Our target was a transcriptional regulator of the PadR family, from the Streptococcaceae. The site on it was a mostly helical surface with a few loop residues, and the binder was a nanobody.

Here is the target sequence: MEQTQLLKGILEGCVLEIISQREIYGYELIQILNEKGFNIVAGTVYPLLQKLEKKTYIRSRLKASPEGPDRKYFSLTKEGRLYLKMFWQQWEGLLTNVTNVRGGKSK

And here is the nanobody we started from: QLQLVESGGGLVQAGGSLRLSCTASGSTYGSGWFRQGPGKEREFVAYIVSGSGRTYYADSVKGRFTISRDNAKNTLYLQMNSLKSEDTAVYYCAALVWRDDMYQLVWGKGTRVTVSS

Computed backbone of the complex, before any changes:
């Protein structure tokens, strides 16, 4: 088992957050995630992007590239922005709970 | 299949109060309220985290609206006080669920709130 439900949920939010900040293509997204320390490969990210598009959280378009083939760029939909808002609120609640357990005083 | 059913909408005078309810047919990770005013995009109103009960509010409703949850009844509430005409909207219950190997938003049908001046 290479990923858990928790890790997949976190990755979804991180991918959506990066896309929310600017229109971006898949390879650039993978580079940004790895710069942040995720150690992730295309085989994980592209299926996630396909699922997010199918659920209408992101949309894509082809854009011409002056130096190579057209690239598929992603941006957030309105539904995706609503989802991302709730995702970060839920994640912050989870982090607080976990921190309280590790902190020793909340035992 | 998770279902969310809102109730409690209606016509109310400015300055008045109204309480919305949303009953869920199953477990959720967290739930909240969104609204869509005439000619506007759907916008966030309030959210409550399952378990911890931490709450979050849009700036436009802080101090006036209170979100709460009755876990035994699986029911989400939104108490709306000091209502303004700008609060006129269809209010939607929303919940985060884990389905098809991902988190997803599930929406209720909505309940209409009209605030008259």
């Amino acid at each position: 088992m290479e990923q858990t439900q928790l890790l997949k949920g976190i990755l979804e939010g991180c991918v959506l957050e990066i896309i929310s900040q600017r229109e971006i293509y898949g390879y650039e997204l993978i580079q940004i995630l790895n710069e942040k320390g995720f150690n992730i490969v295309a085989g994980t990210v592209y299926p996630l992007l396909q699922k997010l598009e199918k659920k209408t959280y992101i949309r894509s378009r082809l854009k011409a590239s002056p130096e190579g083939p057209d690239r598929k760029y992603f941006s957030l939909t309105k539904e995706g922005r609503l989802y991302l808002k709730m995702f970060w609120q839920q994640w912050e609640g989870l982090l607080t709970n976990v921190t309280n357990v590790r902190g020793g005083k909340s035992k | 299949q998770l279902q969310l059913v809102e109730s409690g909408g209606g016509l109310v005078q400015a300055g008045g109060s109204l309480r919305l309810s949303c009953t869920a047919s199953g477990s959720t990770y967290g739930s909240g309220w969104f609204r869509q005013g005439p000619g506007k995009e759907r916008e966030f109103v309030a959210y409550i985290v399952s378990g911890s009960g931490r709450t979050y509010y849009a700036d436009s409703v802080k101090g006036r609206f209170t979100i709460s949850r009755d876990n035994a009844k699986n029911t989400l509430y939104l108490q709306m006080n000091s209502l303004k005409s700008e609060d006129t909207a269809v209010y939607y219950c929303a919940a985060l669920v884990w389905r098809d190997d991902m988190y997803q938003l599930v929406w209720g049908k909505g309940t209409r709130v009209t605030v008259s001046s």

Every structure and every effect on binding that I describe was computed, and none was measured. Residues are numbered sequentially along each chain, without an antibody numbering scheme. Each candidate was made from the best design so far, the current lead, and compared with it.

We began with D101N plus L105H, where the predicted outcome was a loss of affinity. These edits removed a charge from the binder's third variable loop, CDR3, and made one of its hydrophobic positions more polar. Neither design could be placed reliably on the target, so contacts offered no explanation.

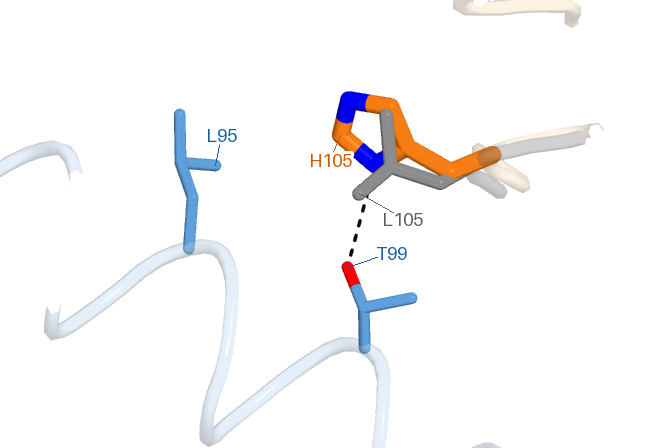
L105H near target Leu95 and Thr99, with the old binder laid onto the new pose, the old side chain gray, the new one orange and target residues blue. Only one of the repeated predictions is pictured each time, with dashes for its possible hydrogen bonds; the text goes by what most predictions agree on, which may be fewer bonds.

The L105I variant was predicted to keep its affinity. Unlike the starting design, it had a defined pose, in which binder Ile105 lay against target Tyr57, Tyr83 and Met86 and made a backbone hydrogen bond to that Tyr57. Exchanging similar hydrophobic side chains seemed tolerable, but the starting design remained the lead.

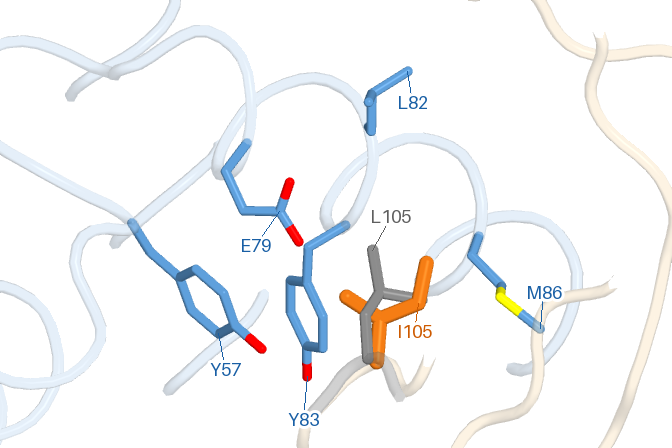
L105I among target Tyr57, Glu79, Leu82, Tyr83 and Met86.

With D100K and L105E, affinity was estimated to be lower than that of the current lead. One edit reversed a CDR3 charge and the other introduced one. With no dependable pose before or after, the loss could not be tied to a contact.

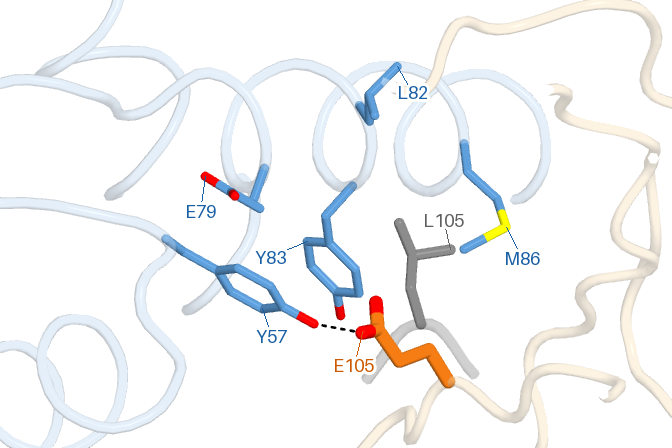
L105E with target Tyr57, Glu79, Leu82, Tyr83 and Met86.

For G32D, the predicted outcome was a large gain of affinity. The glycine design had lacked a settled pose, whereas binder Asp32, at the end of the first variable loop, rested against target Met86 and hydrogen-bonded to target Gln89. A short polar side chain where there had been none probably helped anchor the binder on that helix. This candidate became the lead.

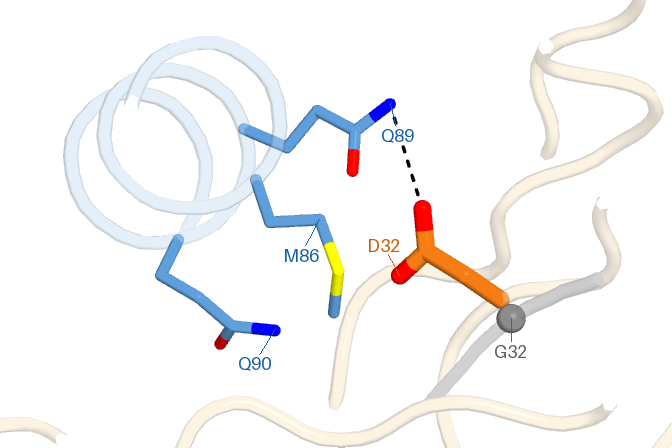
G32D beside target Met86, Gln89 and Gln90.

The Y103T variant kept about the same modelled affinity. In CDR3, Tyr103 had leaned on target Gly9 and Tyr83. Threonine gave up the glycine contact but added hydrogen bonds to target Glu12, while binder Asp101 gained a salt bridge to target Lys51. These changes may have cancelled out, and the edit was not kept.

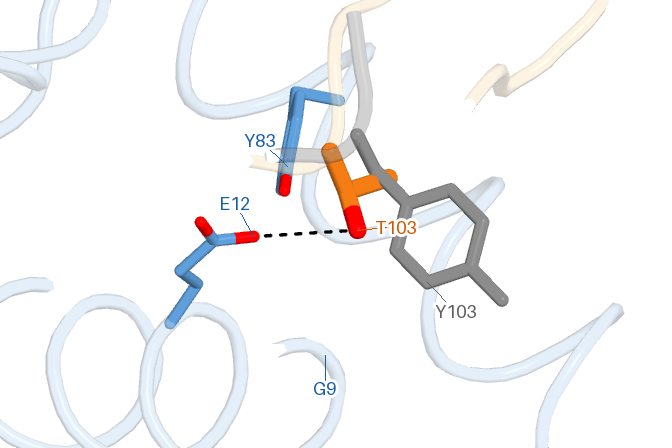
Y103T with target Gly9, Glu12 and Tyr83.

With R54H and L105H, affinity was estimated to be far below the current lead's. Arg54, in the binder's second variable loop, had made no lasting contact, but binder Leu105 had nestled among target Glu79, Leu82, Tyr83 and Met86. The candidate had no reliable pose. A polar ring may have suited that largely hydrophobic patch poorly, though the two edits were not separated.

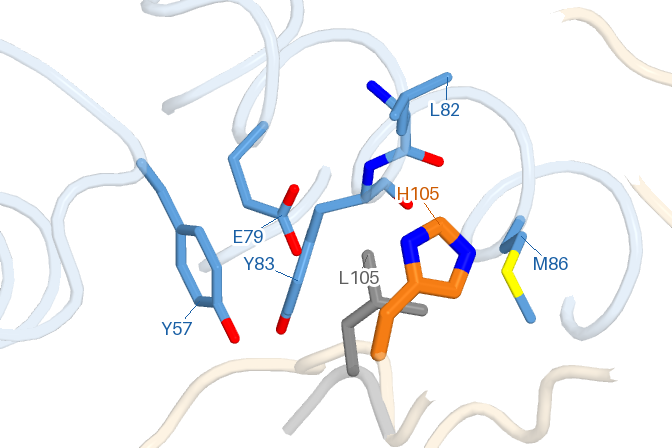
L105H, laid onto the earlier design's pose, with target Tyr57, Glu79, Leu82, Tyr83 and Met86.

For Y47T, the prediction was essentially no change in affinity. Tyr47, in the binder's framework, had touched target Gln89 and hydrogen-bonded to its backbone. Threonine preserved the contact without the bond, suggesting that this bond contributed little. The lead retained its tyrosine.

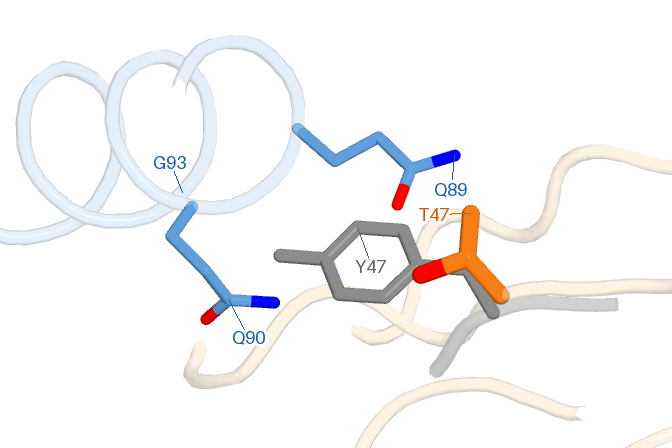
Y47T near target Gln89, Gln90 and Gly93.

The candidate carrying D32G and L96R lost a great deal of predicted affinity. Glycine gave up the hydrogen bond to target Gln89 and only grazed target Met86. At the base of CDR3, Leu96 had sat against target Tyr83, Met86 and Phe87; arginine lost the tyrosine contact, although it bonded to target Gln90. Undoing the earlier gain probably hurt, and a charge among hydrophobic neighbours may have added to the cost.

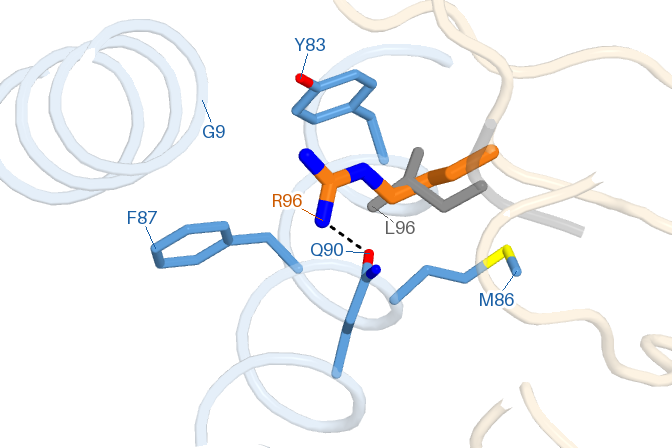
L96R with target Gly9, Tyr83, Met86, Phe87 and Gln90.

The S31H variant's affinity was estimated to be lower than the current lead's. Ser31, in the binder's first variable loop, had hydrogen-bonded to target Gln90, whereas histidine found no consistent partner. The bulkier ring presumably could not adopt the same geometry, and a new backbone bond between binder Tyr103 and target Glu12 did not compensate.

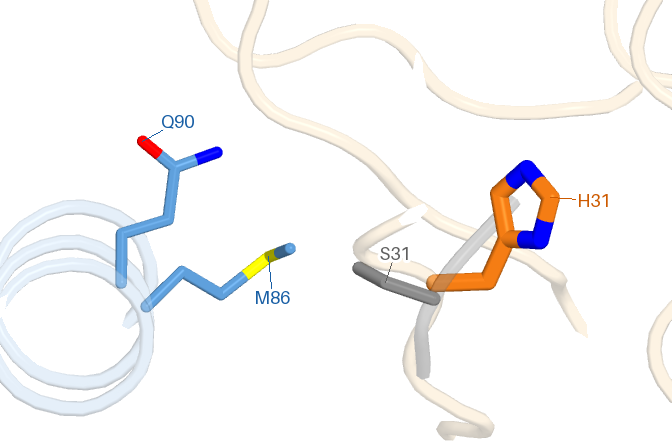
S31H beside target Met86 and Gln90.

Next came D32T with A94M, and the predicted outcome was a large loss of affinity. Binder Asp32 and Ala94, the latter just ahead of CDR3, had both touched target Met86, and afterwards no pose could be trusted. Threonine may have missed the bond to target Gln89, or methionine may have crowded a space suited to alanine.

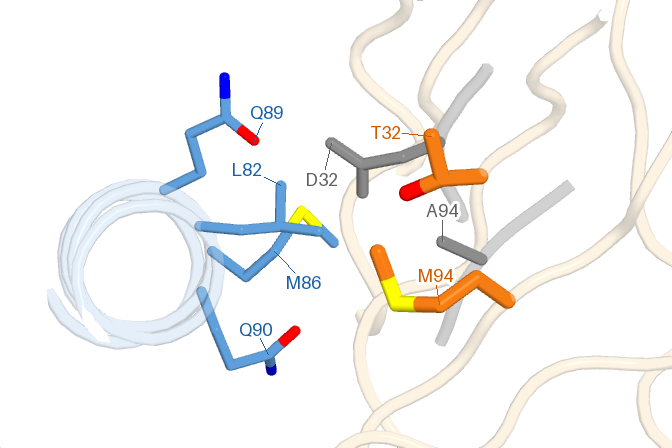
D32T and A94M with target Leu82, Met86, Gln89 and Gln90.

The candidate with Y103R and Q104E gained predicted affinity. Binder Arg103 kept the tyrosine's contacts with target Gly9 and Tyr83, and added a salt bridge to target Glu12 and hydrogen bonds to the target's Gly9 backbone and Gln90. Next door, glutamate turned a hydrogen bond with target Lys55 into a salt bridge, and binder Asp101 also paired with target Lys51. Complementary charges plausibly helped, though neither edit could take the credit alone. Both passed into the new lead.

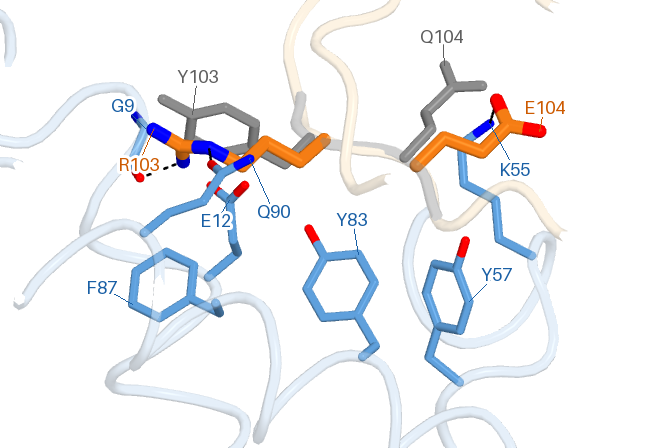
Y103R and Q104E with target Gly9, Glu12, Lys55, Tyr57, Tyr83, Phe87 and Gln90.

With A94Y and D101Y, estimated affinity fell far below the current lead's. Binder Ala94 had touched target Met86 and binder Asp101 had bridged to target Lys51, but this candidate could not be placed with any certainty. Crowding at position 94 was again a possible cause, as was the lost charge.

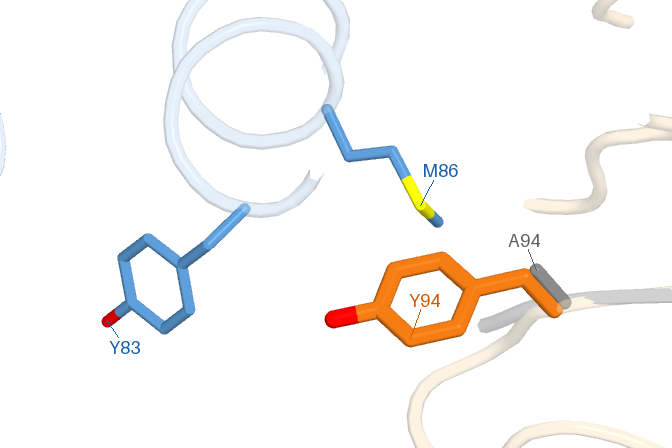
A94Y, laid onto the earlier design's pose, beside target Tyr83 and Met86.

For D32L plus S50D, the predicted outcome was a steep loss of affinity, and the pose became uncertain. Leucine's side chain could not supply the hydrogen bond from binder Asp32 to target Gln89. Binder Ser50 had only brushed target Asn97, so position 32 looked the likelier culprit, although the new charge could also have mattered.

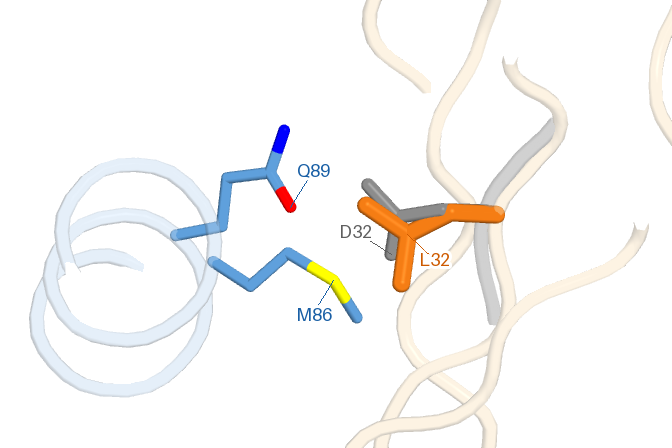
D32L, laid onto the earlier design's pose, with target Met86 and Gln89.

The L96F variant gained modelled affinity. Like leucine, binder Phe96 lay against target Tyr83, Met86, Phe87 and Gln90, and its ring probably filled that partly aromatic surface better. Its backbone bond to Gln90 disappeared, as did binder Asp101's salt bridge, while binder Ser50 and Asp100 gained backbone bonds to target Asn97 and Lys51, respectively. This candidate took over as the lead.

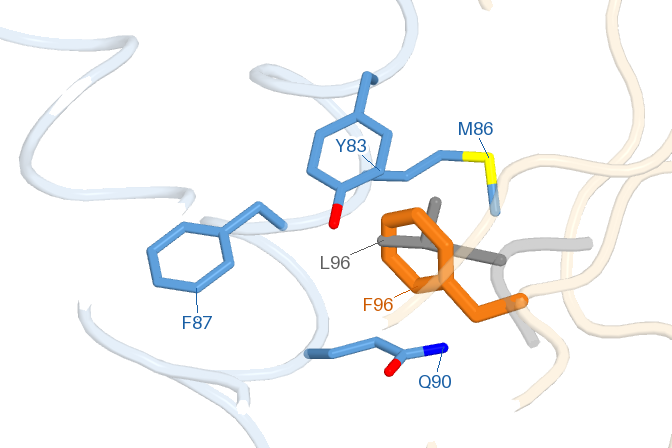
L96F among target Tyr83, Met86, Phe87 and Gln90.

The D101Y variant's affinity was estimated to be lower than the current lead's. By now binder Asp101 only skimmed target Lys8, Glu12 and Lys51, and tyrosine only skimmed the latter two. Binder Arg103 lost its packing against target Tyr83, but the local contacts explained little. Perhaps a negative charge near two lysines helped even at a distance.

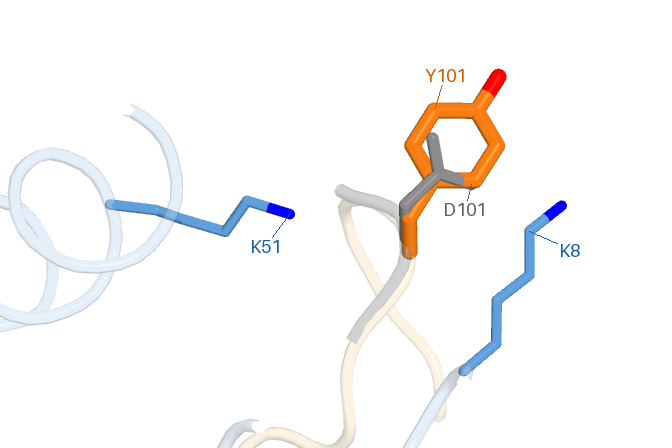
D101Y near target Lys8 and Lys51.

For R54Y with E104M, the prediction was a large loss of affinity. Tyrosine at binder position 54 touched target Thr96, as arginine did in the lead. Methionine still reached target Lys55 but could form no salt bridge, and binder Asp100 and Met102 lost their packing against that lysine too. The missing charge may have loosened the loop, though it was not tested alone.

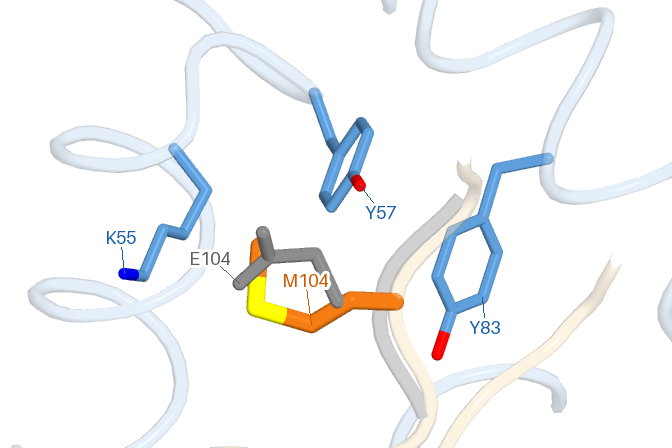
E104M with target Lys55, Tyr57 and Tyr83.

The candidate combining Y47H and R103Q lost predicted affinity. Histidine gave up the bond to the backbone of target Gln89. Glutamine still bonded to target Gln90, but let go of target Gly9 and no longer packed against target Tyr83. Since Y47T had shed the same Gln89 bond harmlessly, losing the arginine seemed the more probable cause.

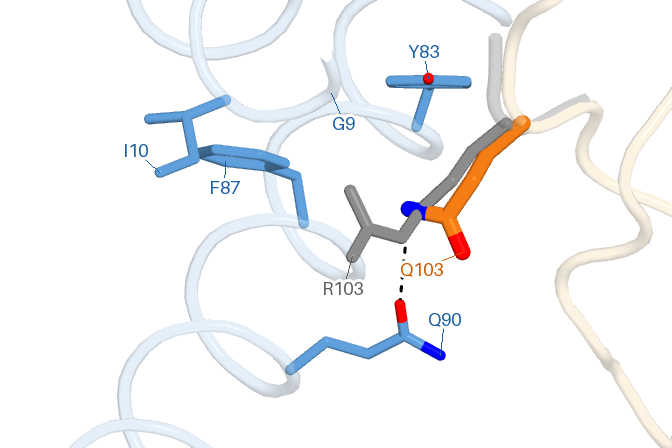
R103Q with target Gly9, Ile10, Tyr83, Phe87 and Gln90.

The F96I variant's affinity was estimated to be far lower than the current lead's. Isoleucine still met target Tyr83, Met86 and Gln90 but missed target Phe87, and binder Trp98 and Asp100 lost contacts as well. Leucine had reached that phenylalanine, so shape probably mattered along with size: isoleucine branches closer to the backbone.

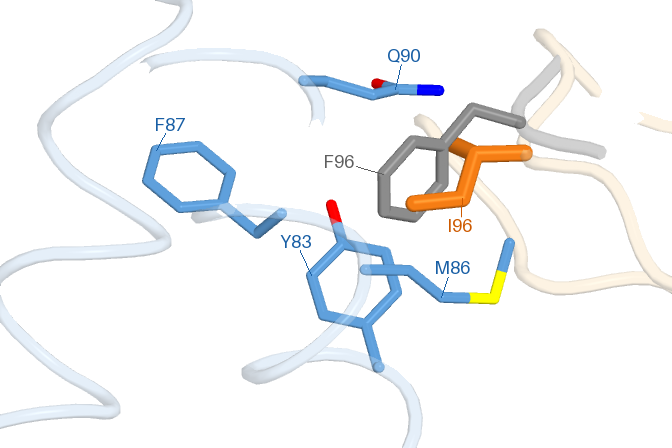
F96I among target Tyr83, Met86, Phe87 and Gln90.

For R103W plus E104D, the predicted outcome was a loss of affinity. Tryptophan touched target Gly9 but lacked arginine's hydrogen bonds to it and to target Gln90. Aspartate preserved the salt bridge to target Lys55 and added a bond to target Tyr57. That pointed to binder position 103, without clearing the shorter acid.

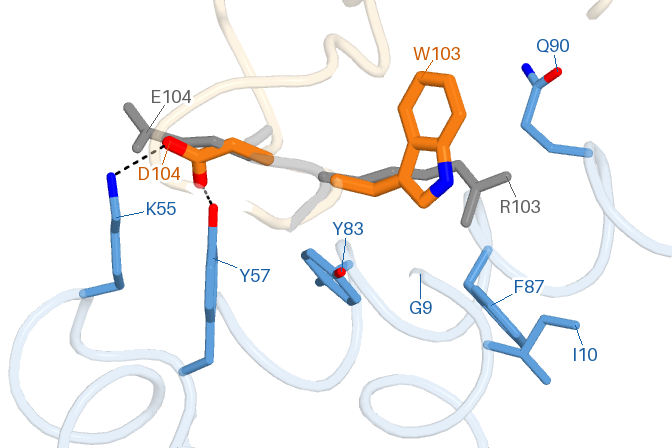
R103W and E104D with target Gly9, Ile10, Lys55, Tyr57, Tyr83, Phe87 and Gln90.

The best design overall therefore carried G32D, L96F, Y103R and Q104E. It had a confidently modelled interface and was predicted to bind far better than the starting nanobody.

Here is its sequence: QLQLVESGGGLVQAGGSLRLSCTASGSTYGSDWFRQGPGKEREFVAYIVSGSGRTYYADSVKGRFTISRDNAKNTLYLQMNSLKSEDTAVYYCAAFVWRDDMRELVWGKGTRVTVSS

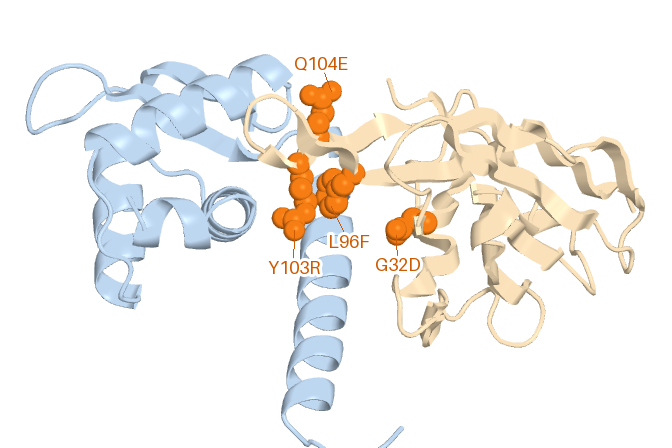
The whole final complex, with the target pale blue, the binder pale orange and the side chains that differ from the start as orange spheres.

So what did this target want from a binder? The predictions favored hydrophobic cover for the helical patch of target Leu82, Tyr83, Met86 and Phe87, with phenylalanine at binder position 96, a small alanine at 94 and an aliphatic side chain at 105. Binder Phe34, Met102 and Trp107 extended that cover but were never varied. Around the patch, they favored matched polar partners: binder Asp32 for target Gln89, binder Ser31 for target Gln90, binder Arg103 for target Gly9 and Gln90, and acids at binder positions 101 and 104 near the target's lysines. Binder position 47 was more forgiving.

The predictions argued against isoleucine at binder position 96, histidine at 31 and tyrosine at 101. Less certainly, because those edits came in pairs, they also argued against replacing Asp32, enlarging Ala94, neutralizing Glu104, or putting polar or charged side chains at 96 and 105.